# An antibody Fv against an ArsR-type domain

Our target is an HTH arsR-type domain-containing protein from Cellulosimicrobium: MLHALADPSRLAIVHLLTGAERRVVDLTRELGLAQSTVSAHLTTLRDVGVVAVRREGRSSWYRLVRPEVAHLLADAEHVALAP

We start from this Fv: VH: QVQLQQSDAELVKPGASVKISCKASGYTFTDDNIHWAKQKPEQGLEWIGYIDPEDGDTKYNEKFKGKATLTADKSSSTAYMQLNSLTSEDSAVYFCKRGQTGHWGQGTTLTVSS VL: DIQMTQSPASLSVSVGETVTITCRASENIEGFLAWYQQKQGKSPQLLVYAADNLADGVPSRFSGSGSGTQYSLKINSLQSEDFGSYYCQHSLEDTSTFGGGTRLEIK

The two are predicted to dock like this:
Amino acid sequence: MLHALADPSRLAIVHLLTGAERRVVDLTRELGLAQSTVSAHLTTLRDVGVVAVRREGRSSWYRLVRPEVAHLLADAEHVALAP
Amino acid sequence: QVQLQQSDAELVKPGASVKISCKASGYTFTDDNIHWAKQKPEQGLEWIGYIDPEDGDTKYNEKFKGKATLTADKSSSTAYMQLNSLTSEDSAVYFCKRGQTGHWGQGTTLTVSS
Amino acid sequence: DIQMTQSPASLSVSVGETVTITCRASENIEGFLAWYQQKQGKSPQLLVYAADNLADGVPSRFSGSGSGTQYSLKINSLQSEDFGSYYCQHSLEDTSTFGGGTRLEIK
Repeated sequence: MLHALADPSRLAIVHLLTGAERRVVDLTRELGLAQSTVSAHLTTLRDVGVVAVRREGRSSWYRLVRPEVAHLLADAEHVALAP
Repeated sequence: QVQLQQSDAELVKPGASVKISCKASGYTFTDDNIHWAKQKPEQGLEWIGYIDPEDGDTKYNEKFKGKATLTADKSSSTAYMQLNSLTSEDSAVYFCKRGQTGHWGQGTTLTVSS
Repeated sequence: DIQMTQSPASLSVSVGETVTITCRASENIEGFLAWYQQKQGKSPQLLVYAADNLADGVPSRFSGSGSGTQYSLKINSLQSEDFGSYYCQHSLEDTSTFGGGTRLEIK
């Protein structure tokens, strides 16, 4: 889990999923990253049980599975994104 | 502001067909599926199916296969539901809705009367 | 198909009381559950999505919780405008199912 959260882009994804269910396309727009990059990050987060996915046609919707990760995100974001 | 504007109430005879419209505004129509639901008095909500307006792909509740046909017109940002071979059991309010957790249309009342 | 069993079917309560409505899914729905409020003669309105995320503009006296197959909607300090019908809905797969509904009445 901690290794999966040791990437600024993955931390940003977890932040965007705090309090929201989002599609991959929504995350790519918000982050300005390639869809393949966002999908790879989401796979990493799902594999360690941080996010869950549901499918609706062509869309995949992600949500944060562990609310306590919001607390970890706040601390890690402060450390990881501070100048 | 997201809005889903549905067509007016319908009064029809048994055996007829009806087409209910759902015009979307305030977002890019092809970004989300349009879902449809039925509500009879005292029976709650039933999910009918959805359409992906980008390519016209559909998914239906088994109970509504053959009864309902979902279509969408990208140029008018409008989704449609056609109901065939109407009976009194089809009398209900029908709603369209953006995505699974999105905005709802105002509902269209269908009355099938002998 | 995933069945949603919602309880109670109806409830009579006083303003100021705390209410809990439950939904049980026949399979694990991984928190992909929404709650709707529907007032008489109106379309449903989203209260909670993804089990515990409060929709914009919804009063903080509403809260959602649960995981796996069991989910709850809680209304603290019930207000007169809170009576009406409440529905849960799962959204895990391409198909969807609503709970049977709960009618919340004053008195």

The site centres on two target strands, A52–E56 and W61–R63, with loop residues G57 and R58 between them and E21 and R23 nearby. Binder residues carry H: or L: for heavy or light chain, numbered sequentially along each; unprefixed residues are the target's. Every structure and binding change you will see is a computational prediction, not a measurement.

## The strands and their connecting loop

We begin with H:D32->E, H:Y50->F and L:F32->Y, which together are predicted to weaken binding. H:D32 only grazes the target, while L:F32, in CDR-L1, packs against E21, A52, V53, R54 and R63. H:Y50, in CDR-H2, hydrogen-bonds to the G57 backbone, which phenylalanine's ring cannot do. The variant has no reliable pose, so the cause stays open.

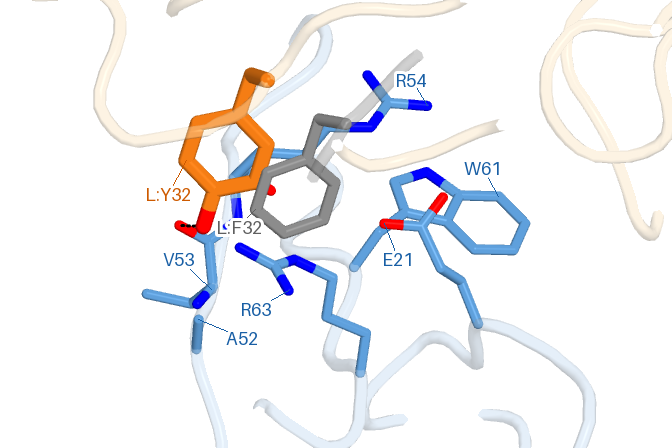
L:F32->Y near target A52, V53, R54 and R63, with the old side chain gray, the new one orange and target residues blue. In every panel, a dashed line is a polar contact in that particular model; the description keeps to bonds found in a majority of the models.

Next, H:Y50->D, L:G31->D and L:D94->Y make the modelled interaction weaker. L:G31 merely brushes R63, but we replace both a ring lying on E56 and a CDR-L3 aspartate bonded to the G57 backbone. An acid near E56 could be repelled, though the model cannot place this variant confidently.

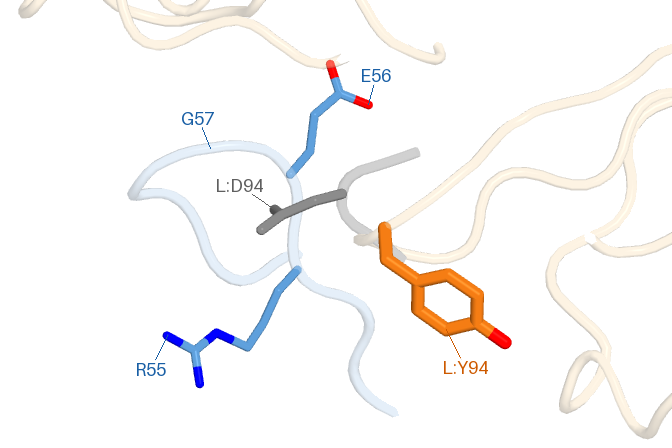
L:D94->Y beside target R55, E56 and G57.

H:G99->N, in CDR-H3, is expected to leave affinity about the same. Glycine hardly reaches E56; asparagine packs against W61, while neighbouring H:Q100 loses its hydrogen bond to E56. Perhaps the two cancel.

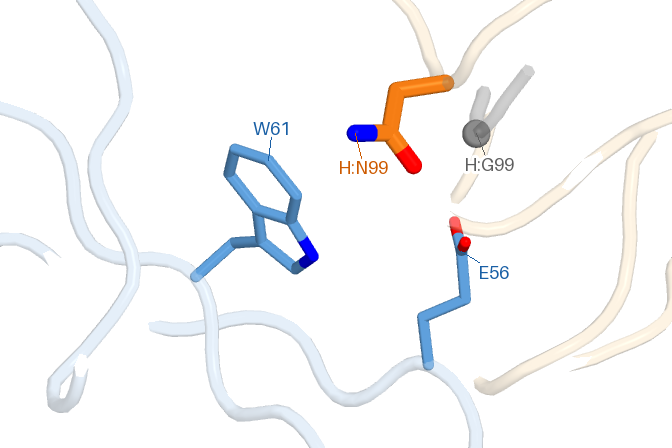
H:G99->N with target E56 and W61.

L:Y49->F, L:D52->E and L:D94->Y together score about level with the running best, still our starting design. Framework position L:49 loses its hydrogen bond to the G19 backbone, and L:Y94 loses aspartate's to G57. L:E52 packs on P67 but approaches like-charged E68, and H:D52 loses its salt bridge to R58. Those lost bonds seem dispensable here.

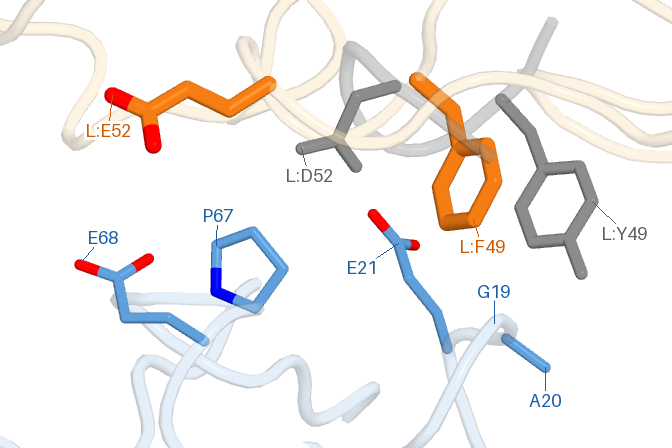
L:Y49->F and L:D52->E near target G19, A20, E21, P67 and E68.

With H:D32->S, H:Q100->G and L:L92->N, the design is less likely to bind, by the model, and its pose is uncertain. H:D32 and L:L92 make only glancing contacts. H:Q100 packs against R54 and E56, so removing its side chain is a plausible culprit, though not an isolated one.

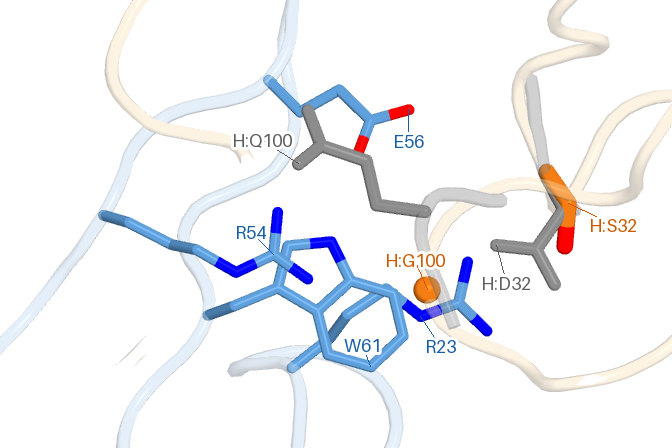
H:Q100->G and H:D32->S, laid onto the earlier pose, near target R23, R54, E56 and W61.

L:F32->P, L:D52->E and L:L92->A are expected to reduce affinity. The latter two positions are marginal contacts, but proline cannot cover the strands as an aromatic ring does. That may explain it; we have no dependable pose to check.

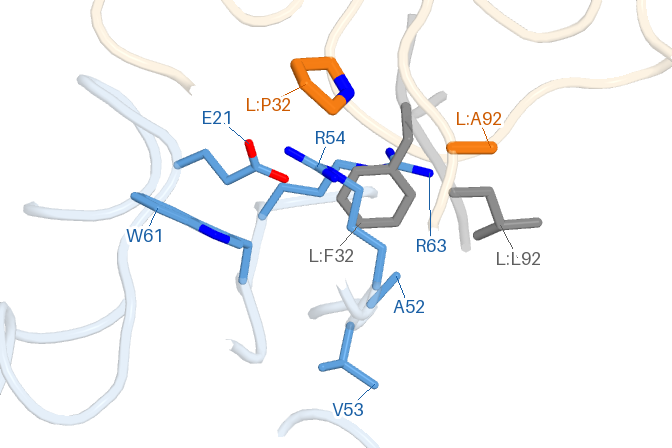
L:F32->P and L:L92->A by target A52, V53, R54 and R63.

L:D94->K alone is inferior by the score, with no convincing pose. Aspartate's bond to G57 is probably not the whole story, since a tyrosine variant lost it and held level. More likely, a positive charge suits this arginine-rich stretch poorly.

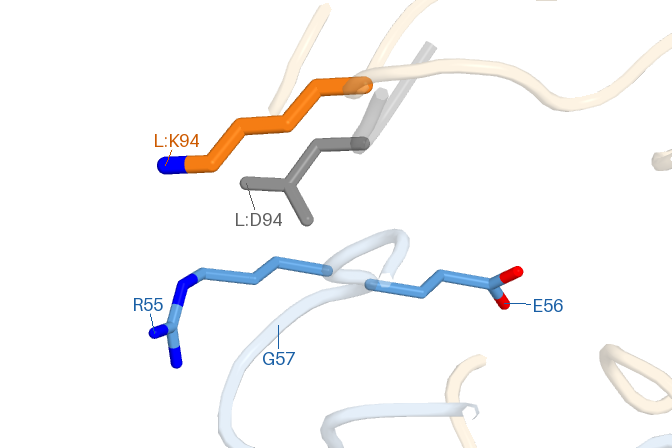
L:D94->K beside target R55, E56 and G57.

H:T101->L, in CDR-H3, makes little difference to predicted binding. Threonine skims E21, and leucine skims R54 as well. L:A50 gains packing on E21, while H:N33 loses its bond to E56 and H:Y50 its contacts with E56 and G57. We keep threonine.

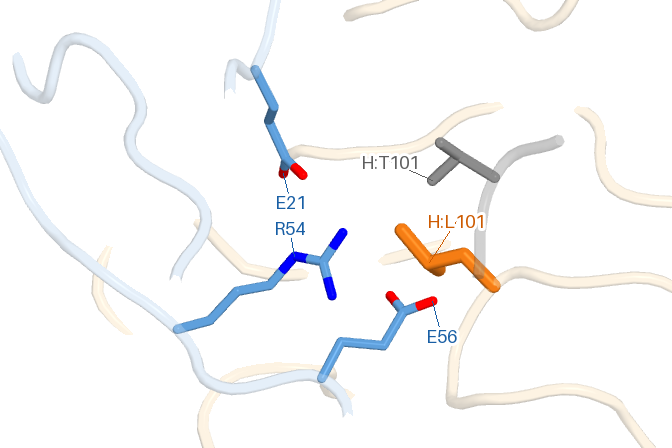
H:T101->L near target E21, R54 and E56.

## The light chain's face on the strands

The modelled interaction gets weaker with L:G31->K, L:Y49->F and L:L92->T. Lysine puts a positive charge where glycine brushed R63, phenylalanine cannot make tyrosine's bond to G19, and threonine shortens a peripheral side chain. Repulsion from R63 is conceivable, but no trustworthy pose emerges.

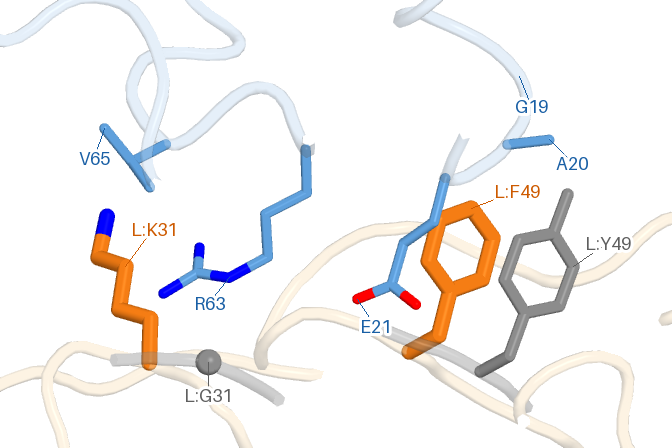
L:Y49->F and L:G31->K near target G19, A20, E21 and R63.

Now take H:Y50->L, L:F32->W and L:S91->N, which are predicted to strengthen binding greatly. Tryptophan keeps phenylalanine's packing partners and adds a hydrogen bond to the V53 backbone, something its ring NH makes possible. H:L50 packs on E56 and G57 without tyrosine's hydrogen bond, and L:N91 touches R54 more lightly than serine did.

Around them, L:L92 forms a backbone-to-backbone hydrogen bond with R55, and H:D57 packs on R58. H:D52 and H:E54 lose their R58 contacts, and H:Q100 its bond to E56. Better pairing with the strand's backbone may be the benefit, but no single change can take the credit. All three enter the running best.

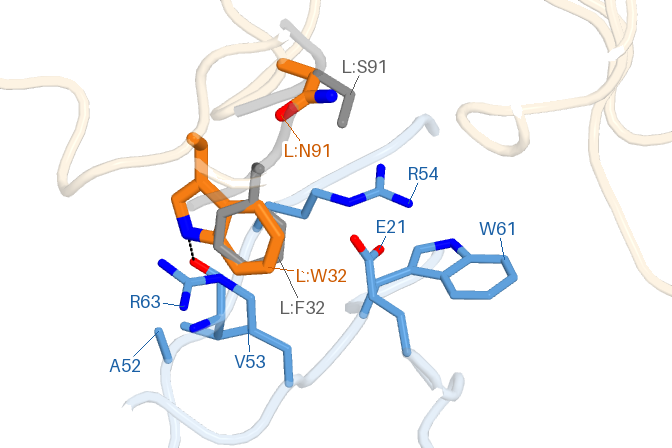
L:F32->W and L:S91->N against target E21, A52, V53, R54, W61 and R63.

## Around E56 and R55

H:N33->Y, H:D52->E and L:E93->R make the design far less likely to bind, by the model, and leave its pose unresolved. H:D52 has no consistent contact at this stage. However, H:N33, in CDR-H1, hydrogen-bonds to E56, and L:E93, in CDR-L3, forms a salt bridge with R55 that arginine could not keep.

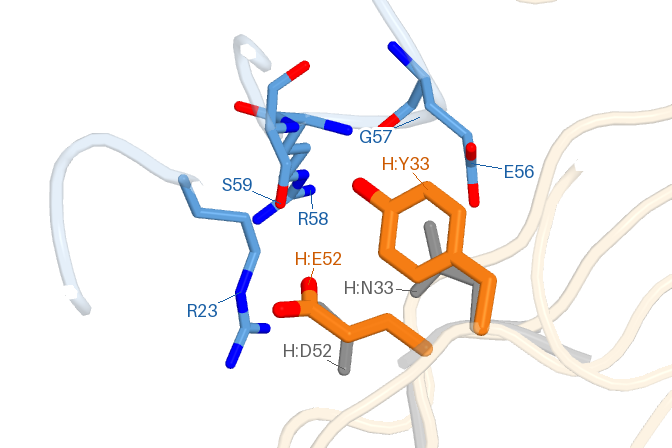
H:N33->Y and H:D52->E, laid onto the earlier pose, near target E56, G57 and R58.

H:N33->Y by itself is also expected to reduce affinity sharply, so this change alone could account for the previous drop. Asparagine both packs against E56 and bonds to it. Tyrosine is probably too bulky for that spot, although we lack a reliable pose to show it.

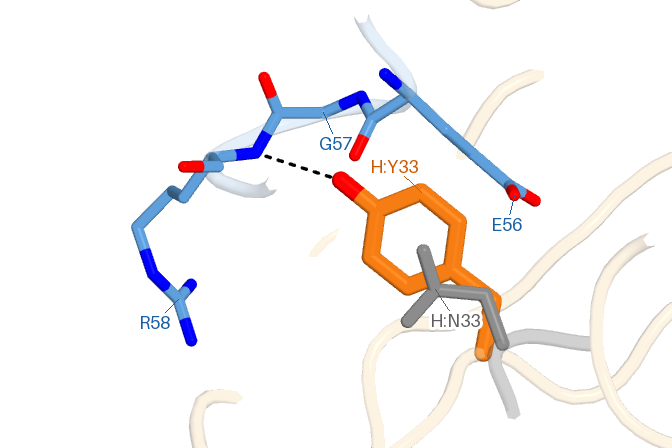
H:N33->Y beside target E56, G57 and R58.

Combine H:N33->Y with H:T101->I and L:E93->R, and the design is far inferior by the score, again without a settled pose. H:T101 has no regular contact to lose. The E56 and R55 partners are both replaced, but the tyrosine masks whatever the other changes do.

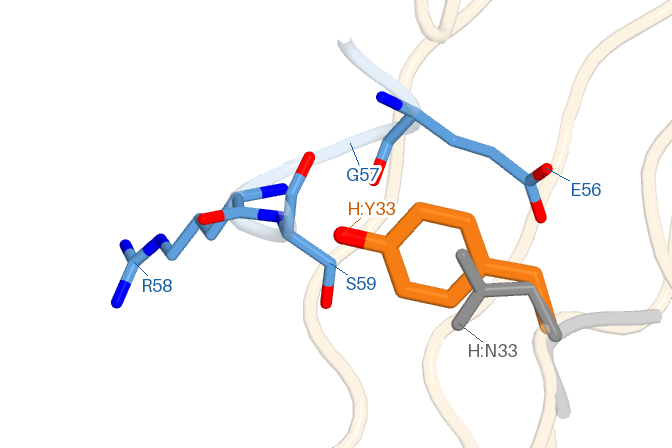
H:N33->Y, laid onto the earlier pose, near target E56, G57, R58 and S59.

## The rim and R58

L:T95->P, in CDR-L3, is expected to enhance affinity, and it joins the running best. Neither residue touches the target consistently, so contacts do not explain the gain. Proline restricts the backbone and may steady the loop that carries L:L92 and L:D94.

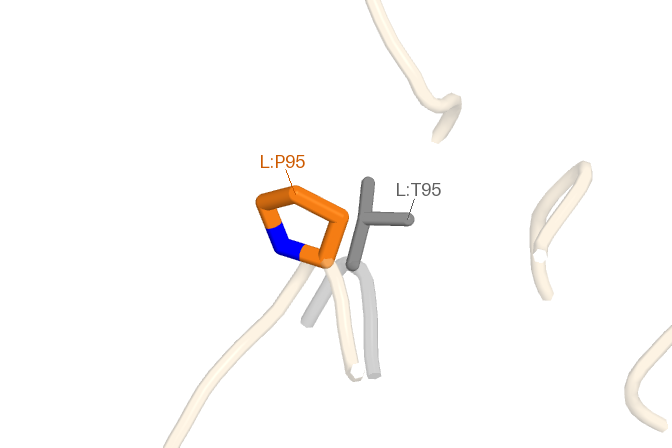
L:T95->P, with no target residue close enough to draw.

With H:D31->T, in CDR-H1, the modelled interaction is essentially unchanged. Aspartate makes a backbone hydrogen bond with R23, whereas threonine only grazes it. That bond appears to matter little, and aspartate stays.

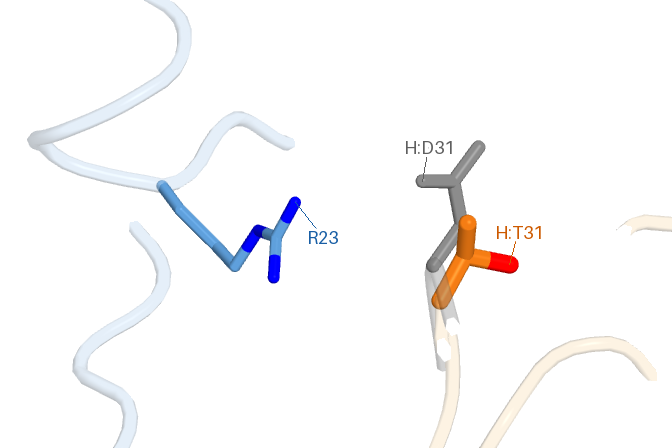
H:D31->T beside target R23.

H:L50->I, H:D52->Y and L:G31->N are predicted to weaken binding substantially. Isoleucine keeps leucine's packing on E56 but loses G57. H:D52, which bridges to R58 again in the running best, gives way to a tyrosine that packs on G57 and bonds to the R58 backbone. L:N31 brushes R63 as glycine did, and H:D32 comes close to like-charged E56. Poorer charge matching and altered packing could both contribute.

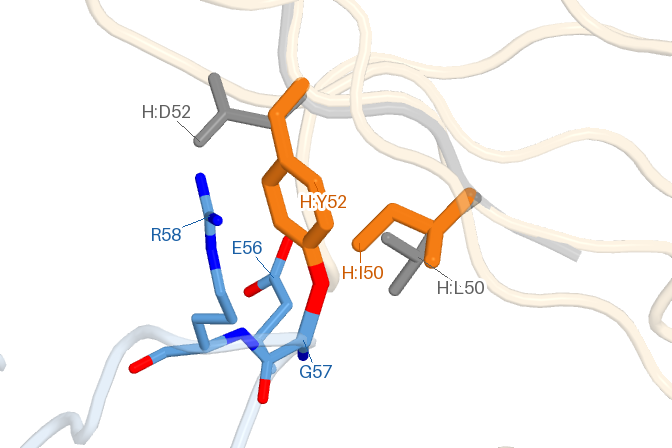
H:L50->I and H:D52->Y against target E56, G57 and R58.

H:D57->E, in CDR-H2, scores much the same as the running best. Either acid packs on R58 and forms a salt bridge with it, so the extra length seems immaterial. We keep aspartate.

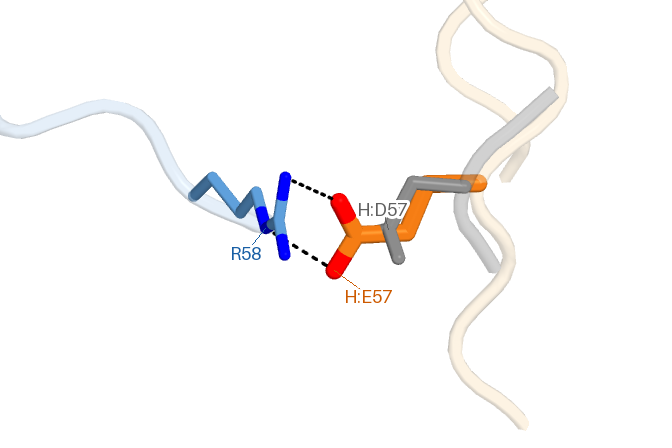
H:D57->E beside target R58.

## What this target wants

The best design carries H:Y50->L, L:F32->W, L:S91->N and L:T95->P. It is far superior to the start by the score, with a moderately confident predicted interface.

Its sequence is: VH: QVQLQQSDAELVKPGASVKISCKASGYTFTDDNIHWAKQKPEQGLEWIGLIDPEDGDTKYNEKFKGKATLTADKSSSTAYMQLNSLTSEDSAVYFCKRGQTGHWGQGTTLTVSS VL: DIQMTQSPASLSVSVGETVTITCRASENIEGWLAWYQQKQGKSPQLLVYAADNLADGVPSRFSGSGSGTQYSLKINSLQSEDFGSYYCQHNLEDPSTFGGGTRLEIK

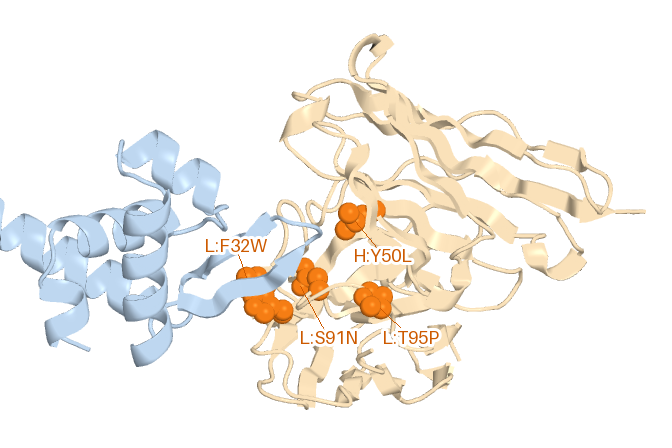
The whole final complex, with the target pale blue, the binder pale orange and side chains that differ from the start as orange spheres.

So what do the predictions favor? Across the strands, they favor a large aromatic at L:32, here a tryptophan that also bonds to the V53 backbone, in combination with leucine at H:50 and asparagine at L:91. Next to it, L:92 pairs with the R55 backbone, and proline at L:95 helps without direct contact.

E56 is best served by compact hydrogen-bonding partners, H:N33 and H:H35, while H:Q100 packs on R54. R58 is met by acids at H:52, H:55 and H:57, the last of which can be aspartate or glutamate.

The clearest things to avoid, by the model, are tyrosine at H:33 and lysine at L:94. Proline at L:32, glycine at H:100 and tyrosine at H:52 are suspect too, but were seen only alongside other changes.